# Designing an antibody Fv against the BEN domain of human nucleus accumbens-associated protein 1

Target sequence: GTNVYITRAQLMNCHVSAGTRHKVLLRRLLASFFDRNTLANSCGTGIRSSTNDPRRKPLDSRVLHAVKYYCQNFAPNFKESEMNAIAADMCTNARRVV

Starting Fv, numbered sequentially along each chain: VH: QVQLQESGPGLVKPSETLSLTCTVSGFSISDSVWHWVRQAPGKGLEWLGVIDDDGDPNYNTPFTSRLTISVDTSKNQFSLKLSSVTAADTAVYYCAREDEGALDHWGQGTLVTVSS VL: EIVLTQSPDFQSVTPKEKVTITCRASQSVFIFIHWYQQKPDQSPKLLIKHSSTLESGIPSRFSGSGSGTDFTLTINSLEAEDAATYYCQQISSSILTFGQGTKLEIK

In silico complex, binder last:
Amino acid sequence: GTNVYITRAQLMNCHVSAGTRHKVLLRRLLASFFDRNTLANSCGTGIRSSTNDPRRKPLDSRVLHAVKYYCQNFAPNFKESEMNAIAADMCTNARRVV
Amino acid sequence: QVQLQESGPGLVKPSETLSLTCTVSGFSISDSVWHWVRQAPGKGLEWLGVIDDDGDPNYNTPFTSRLTISVDTSKNQFSLKLSSVTAADTAVYYCAREDEGALDHWGQGTLVTVSS
Amino acid sequence: EIVLTQSPDFQSVTPKEKVTITCRASQSVFIFIHWYQQKPDQSPKLLIKHSSTLESGIPSRFSGSGSGTDFTLTINSLEAEDAATYYCQQISSSILTFGQGTKLEIK
């Protein structure tokens, strides 16, 4: 695997836009690491679709773990199941035509 | 142009519930994030909690069992209820608006005294 | 809990002097420190966002710096109206904390 990096400017931008909103912080951090095409082709928490659907891949688990860890430190009551649901929702939303 | 004003009883008896309302004008309450902060006489600032634009509150650890923050969008108000008060809860209570993590607008504050 | 410790607690200062107030965090908060000014019998007023960004309408004699655990607020030619208590506040955690305050008085 590779080390997970974010610039000081990227991190600042995520926090500034989120403020105290821990769910917004998670979404902004994930968007900094995963572009729309990556999200659209992924299934969030690392559970792939059935063996019959190779188009769906888990998001990079090292990146996802680092982001969830950061958000957990930011907001200790932020449940992992909620973080995983947000990641999955981002993948679903990236597939929609708007 | 954004203005915040705290209102509520200035005297509360021990063991009862302190209840305050912050009336917001010049800005829609559903478009921002709102905080309560207090300051005991002669002391520093103490953060109590926040309610976000989705209506999700977050409270400072010592207050999680006693504090409720809520929003009434029809009146453009948010409120604080602090149960089981003691003399240690005597303070000036401020409401404040958050903009991108900073508390950029504050109410004038209202003194609440907890006394028999 | 992230504890912010300010220094000094109190300082008597002369107009035109350069004044420096420090804020030390118990763990790294990156640049997520805000500074507030509170004059007697008034509400706090936001001065500096995110360590060094001056809030609109605040005189340029105020500046902030620092990252990690050590932060400073500088008043670069003190004016009489700057007599107040100054607070740092962190937002590196969703549980916000303030420093204990630094009171400046004019000699």

Every structure and outcome here is a computed prediction rather than a measurement.

## Round 1

Problem: Judge D to E at VH position 53 together with F to H at VL position 32. D53 forms a salt bridge with target R21, and F32 rests against target M12 and H15. Does predicted binding drop?

Solution: Yes, sharply, so the starting design remains the current lead. No reliable bound structure emerges, and neither change can be blamed alone.

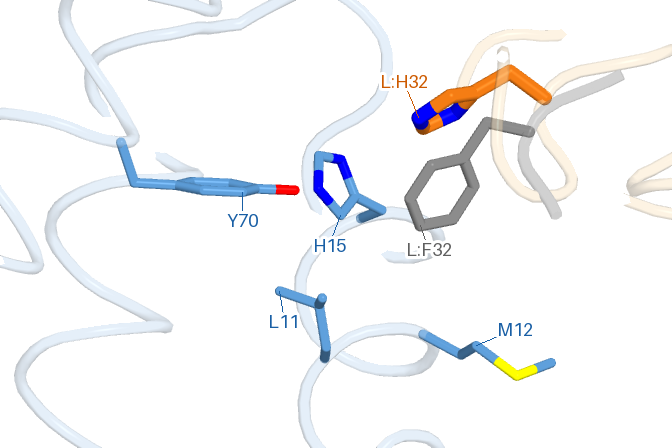
F to H at VL position 32 near target L11, M12, H15 and Y70, with the old side chain gray, the new one orange and target residues blue. In every panel, a dashed line is a polar contact in that particular model; the discussion ignores those that don't recur across predictions.

## Round 2

Problem: VL F32 touches target M12 and H15. Choose one label for F to L at position 32: beneficial, detrimental or neutral.

Solution: Beneficial, by prediction, and this becomes the current lead. L32 keeps the H15 contact but gives up M12. A smaller, flexible hydrophobic side chain may fit this helix better than a rigid ring.

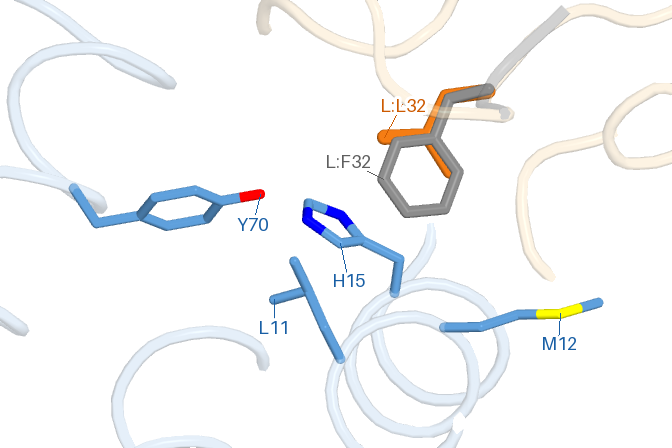
F to L at VL position 32, beside target L11, M12, H15 and Y70.

## Round 3

Problem: VH E100 lies against target V16. Claim: E to R at position 100 leaves predicted binding about equal. True or false?

Solution: Probably false; the variant seems worse and is set aside. R100 only grazes target V16, S17 and G19. Elsewhere, VH D53 loses its bridge to target R21 and VH D56 nears the like-charged target E82, either of which might hurt.

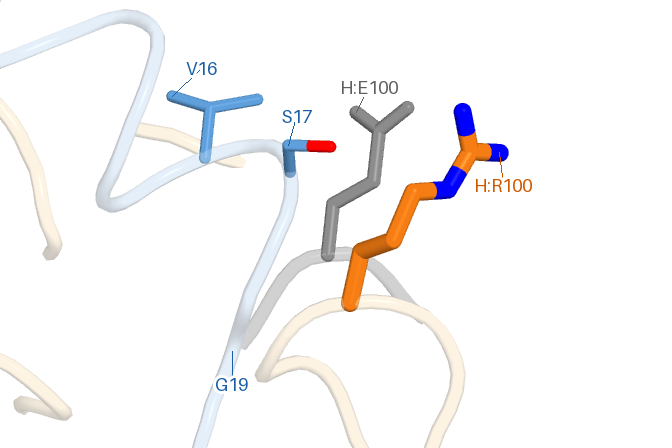
E to R at VH position 100, beside target V16, S17 and G19.

## Round 4

Problem: VH E98 sits against target T20, hydrogen bonding to its backbone and side chain. Should you prioritize E to I at position 98?

Solution: No; predicted binding falls steeply, and the lead stands. The variant cannot be placed reliably on the target. Isoleucine's side chain cannot accept hydrogen bonds, so an anchor is likely lost.

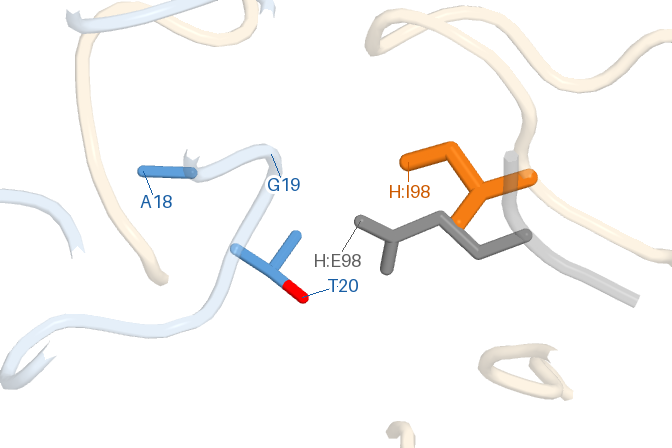
E to I at VH position 98, beside target A18, G19 and T20.

## Round 5

Problem: VL F30 covers target R8, L11 and M12. Would you expect F to G at position 30 to help engagement?

Solution: No, modelled engagement seems unaffected, and F30 stays. G30 merely brushes M12. The contacts do not explain why losing the ring costs so little.

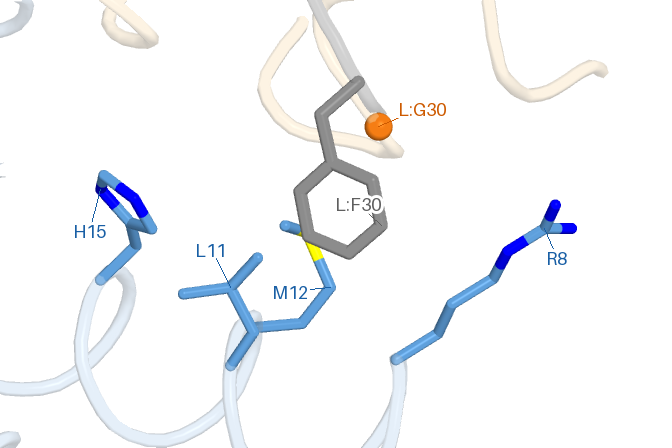
F to G at VL position 30, beside target R8, L11, M12 and H15.

## Round 6

Problem: VH E98 hydrogen bonds to target T20. Does E to T at position 98 compromise predicted binding?

Solution: Yes, severely, so E98 stays. T98 makes no lasting contact and VH V33 leaves target R21, although VL S93 gains a hydrogen bond to target F74. Threonine is polar but uncharged, and probably too short to replace glutamate.

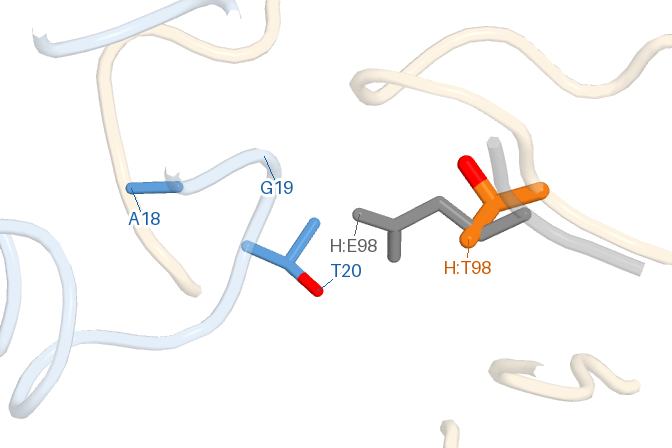
E to T at VH position 98, beside target A18, G19 and T20.

## Round 7

Problem: Judge E to R at VH position 100 with I to N at VL position 91. E100 touches target V16, and I91 meets target G19 and T20. Does predicted binding drop?

Solution: No, it climbs slightly, and both changes enter the lead. R100 skims target V16, S17 and G19, and N91 skims H15, G19, T20 and F74. VL F30 now reaches target H15, and VL L32 reaches V16. Since arginine alone probably hurts, the gain may come from asparagine or from the pairing.

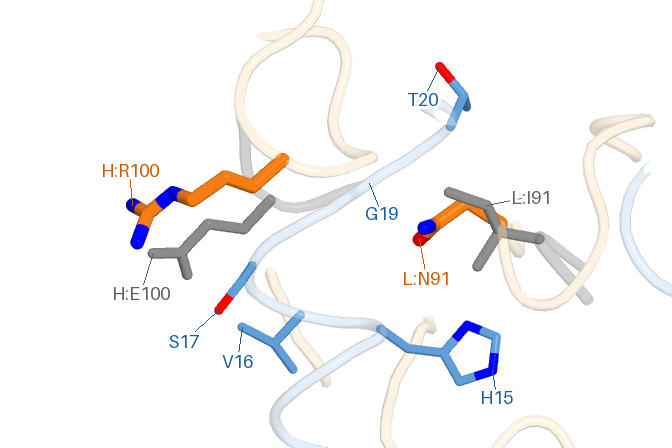
I to N at VL position 91 and E to R at VH position 100, beside target H15, V16, S17, G19 and T20.

## Round 8

Problem: VL S94 touches target F74 and A75, and both its backbone and side chain hydrogen bond to the F74 backbone. Is S to A at position 94 beneficial, detrimental or neutral?

Solution: Beneficial in the prediction, giving a new lead. A94 keeps the backbone bond and both contacts. VL S93 now bonds to the F74 backbone, while VH D53 loses its bridge to target R21. S93 may take over the hydroxyl's job, leaving a methyl group that suits this nonpolar patch.

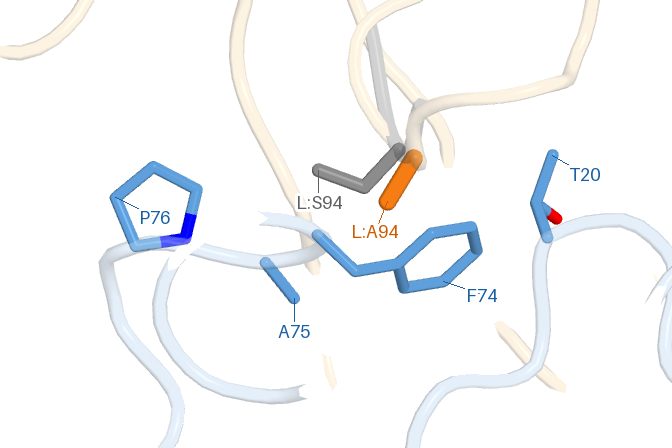
S to A at VL position 94, beside target T20, F74, A75 and P76.

## Round 9

Problem: VL I31 contacts target M12 and V16. Claim: I to G at position 31 leaves predicted binding about equal. True or false?

Solution: True, and the lead is unchanged. G31 hardly reaches M12, but VL L32 picks up that residue and VH R100 settles against V16, which may compensate.

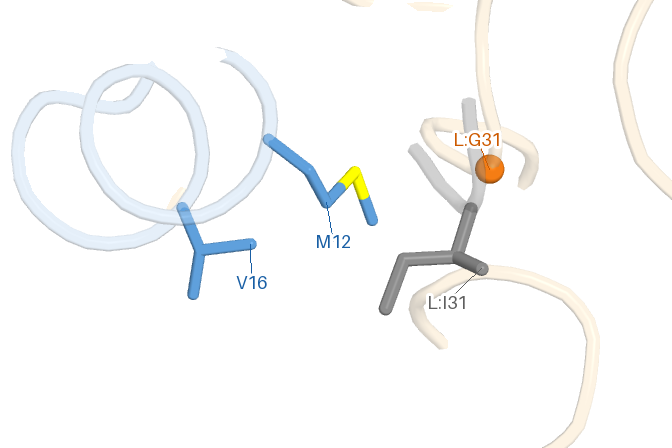
I to G at VL position 31, beside target M12 and V16.

## Round 10

Problem: VH D53 now only brushes target R21. Should you prioritize D to K at position 53?

Solution: No particular reason; predicted binding is about the same, so D53 stays. K53 has no stable target contact. VH D54 loses a salt bridge to target K23, while VL N91 gains a hydrogen bond to the backbone of target G19. Tolerance of a charge reversal suggests that position 53 contributes little in this lead.

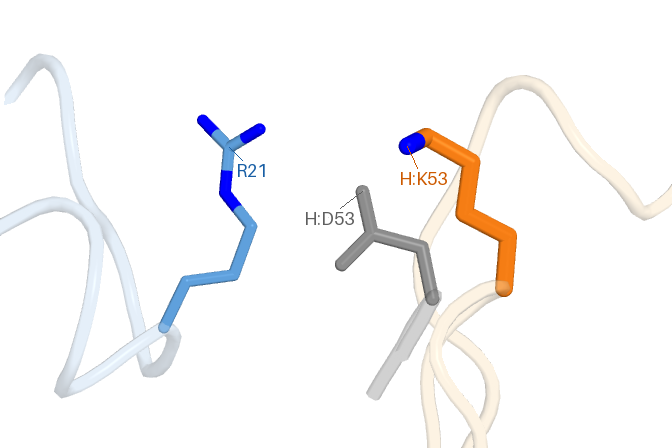
D to K at VH position 53, beside target R21.

## Round 11

Problem: VH R100 lightly touches target V16, S17 and G19. Would you expect R to L at position 100 to help engagement?

Solution: No, it is predicted to hinder slightly, and R100 stays. L100 grazes the same residues plus R21, apparently finding no hydrophobic pocket. The bond from VL S93 to target F74 also disappears.

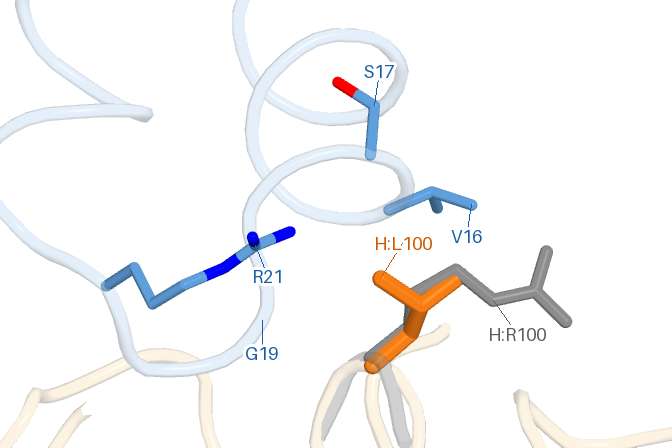
R to L at VH position 100, beside target V16, S17, G19 and R21.

## Round 12

Problem: VH R100 skims target V16, S17 and G19, while VL L32 contacts H15 and V16. Does R to E at position 100 with L to F at position 32 compromise predicted binding?

Solution: Yes, and neither is kept. E100 lies against V16 and S17, and F32 spans M12, H15 and V16, so more contact need not mean a better design. Round 2 makes the ring a suspect, but this pair cannot separate the effects.

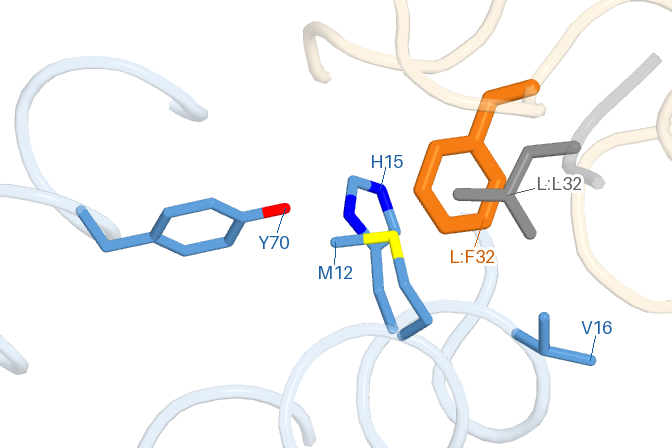
L to F at VL position 32, beside target M12, H15, V16 and Y70.

## Round 13

Problem: Judge H to W at position 50 with A to W at position 94, both in VL. H50 touches target V16, and A94 meets target F74 and A75. Does predicted binding drop?

Solution: Yes, it drops, and the lead stands. W50 still touches V16. W94 spreads over target H22 and F74 through N77 and bonds to the T20 backbone, but the hydrogen bonds from VL positions 93 and 94 to F74 vanish. Bulk may displace this loop, though either tryptophan could be responsible.

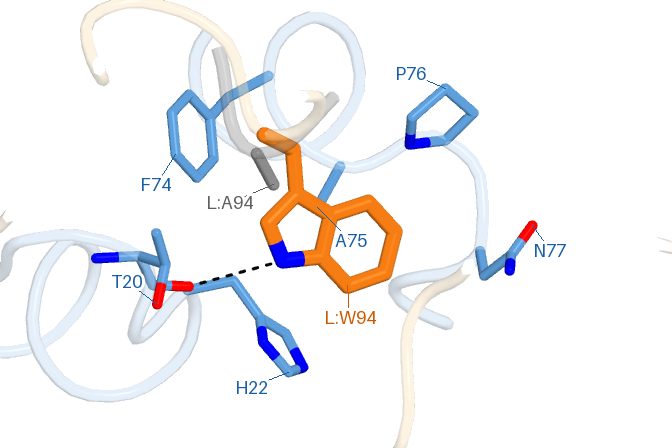
A to W at VL position 94, beside target T20, H22 and F74 through N77.

## Round 14

Problem: VL F30 covers target R8, L11, M12 and H15, and VL A94 meets F74 and A75. Is F to I at position 30 with A to G at position 94 beneficial, detrimental or neutral?

Solution: Detrimental, as modelled, so both are discarded. I30 loses R8. G94 keeps its backbone bond to F74 but loses the nonpolar contacts, and VL S93 loses its bond too. Since position 30 tolerates glycine in an earlier lead, the missing methyl at 94 is a plausible but unproven cause.

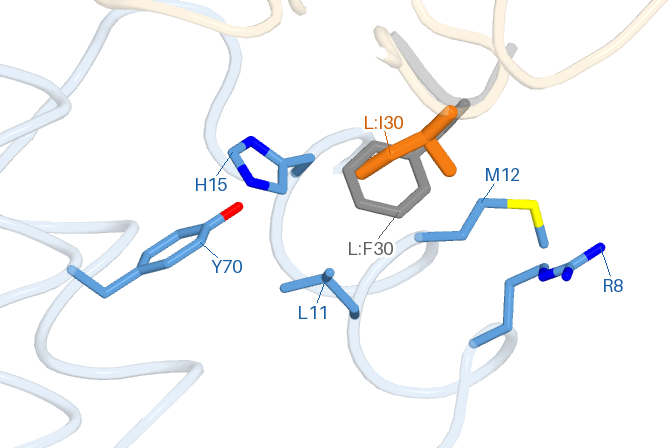
F to I at VL position 30, beside target R8, L11, M12, H15 and Y70.

## Round 15

Problem: VL F30 lies across target R8, L11, M12 and H15. Claim: F to E at position 30 leaves predicted binding about equal. True or false?

Solution: False; the variant is predicted to bind worse, and F30 stays. E30 retains only M12, and the bond from VL S93 to target F74 is lost. Given the glycine result, placing a charge on a largely nonpolar surface may matter more than removing the ring.

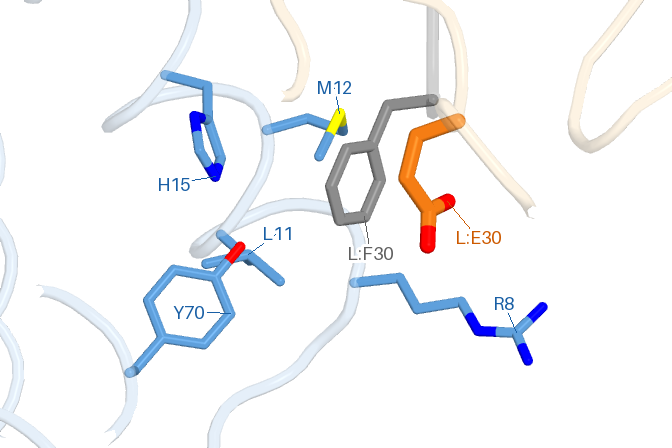
F to E at VL position 30, beside target R8, L11, M12, H15 and Y70.

## Round 16

Problem: VH R100 grazes target V16, S17 and G19. Should you prioritize R to D at position 100?

Solution: No; computed binding falls slightly, and R100 stays. D100 rests against V16 and forms a salt bridge with target R21. These favorable-looking contacts do not explain the decline.

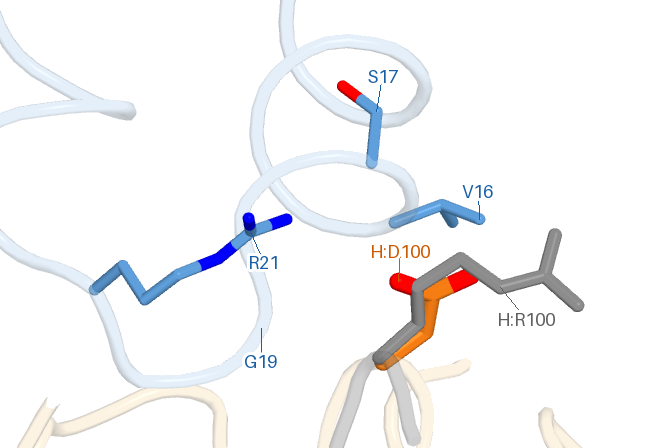
R to D at VH position 100, beside target V16, S17, G19 and R21.

## Round 17

Problem: VL I31 touches target M12 and V16. Would you expect I to L at position 31 to help engagement?

Solution: No, predicted engagement seems unaffected, and I31 stays. L31 keeps M12 while VH R100 takes up V16. As with glycine, neighbors appear to absorb the change.

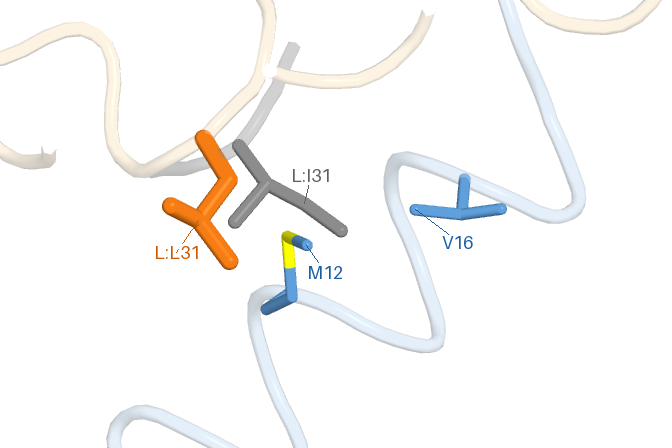
I to L at VL position 31, beside target M12 and V16.

## Round 18

Problem: VL I33 makes no lasting target contact. Does I to L at position 33 compromise predicted binding?

Solution: No, it roughly matches the lead, which is retained. L33 also stays clear of the target, which likely explains why this conservative change matters little.

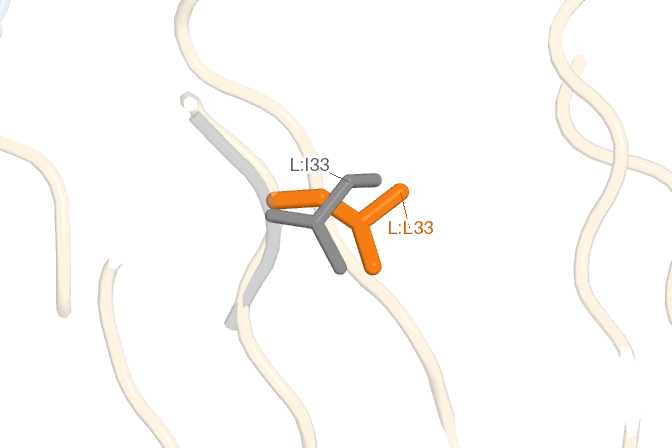
I to L at VL position 33, with no target residue close enough to draw.

## Round 19

Problem: VL L32 rests against target H15 and V16. Judge L to S at position 32: does predicted binding drop?

Solution: Yes, drastically, and L32 stays. There is no dependable bound structure to inspect, but small, polar serine probably cannot supply the hydrophobic contact this helix favors.

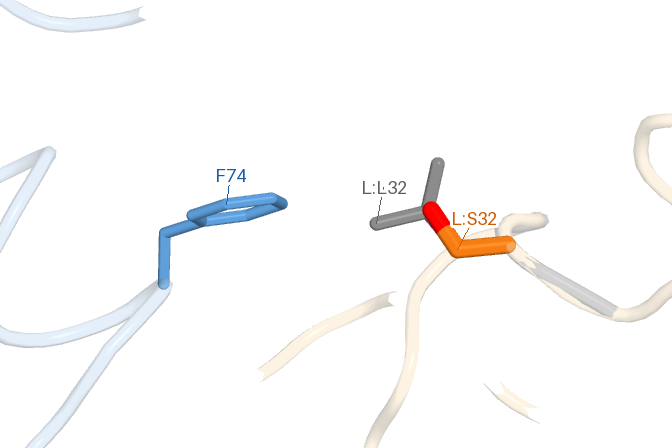
L to S at VL position 32, with the old binder laid onto the new pose and target F74 drawn.

## What the predictions favor

The best design is the lead from round 8: VH: QVQLQESGPGLVKPSETLSLTCTVSGFSISDSVWHWVRQAPGKGLEWLGVIDDDGDPNYNTPFTSRLTISVDTSKNQFSLKLSSVTAADTAVYYCAREDRGALDHWGQGTLVTVSS VL: EIVLTQSPDFQSVTPKEKVTITCRASQSVFILIHWYQQKPDQSPKLLIKHSSTLESGIPSRFSGSGSGTDFTLTINSLEAEDAATYYCQQNSSAILTFGQGTKLEIK

It carries E to R at VH position 100 and, in VL, F to L at position 32, I to N at position 91 and S to A at position 94. It is predicted to bind far better than the start, with moderate confidence in the modelled interface.

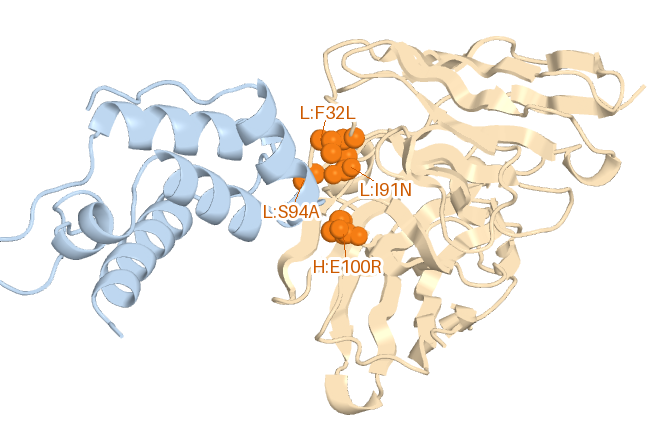
The final complex, with the target pale blue, the binder pale orange and side chains that differ from the start as orange spheres.

The predictions favor three main features. Glutamate at VH 98 hydrogen bonds to target T20, and neither isoleucine nor threonine replaces it. A medium aliphatic side chain at VL 32 meets target H15 and V16, where leucine does better than phenylalanine and far better than serine. Alanine at VL 94 fits against target F74 and A75 while preserving a backbone hydrogen bond; glycine and tryptophan there appear only in pairs that fare worse.

Arginine at VH 100 is mildly preferred over leucine or aspartate when VL 91 is asparagine, but is probably unhelpful alone. VL 31, VL 33 and, in the final lead, VH 53 tolerate the changes tried without gaining from them.

The predictions argue against removing the T20 anchor, making VL 32 small and polar, or putting a negative charge at VL 30. Extra contacts are no guarantee either: even a new salt bridge to target R21 can accompany weaker predicted binding.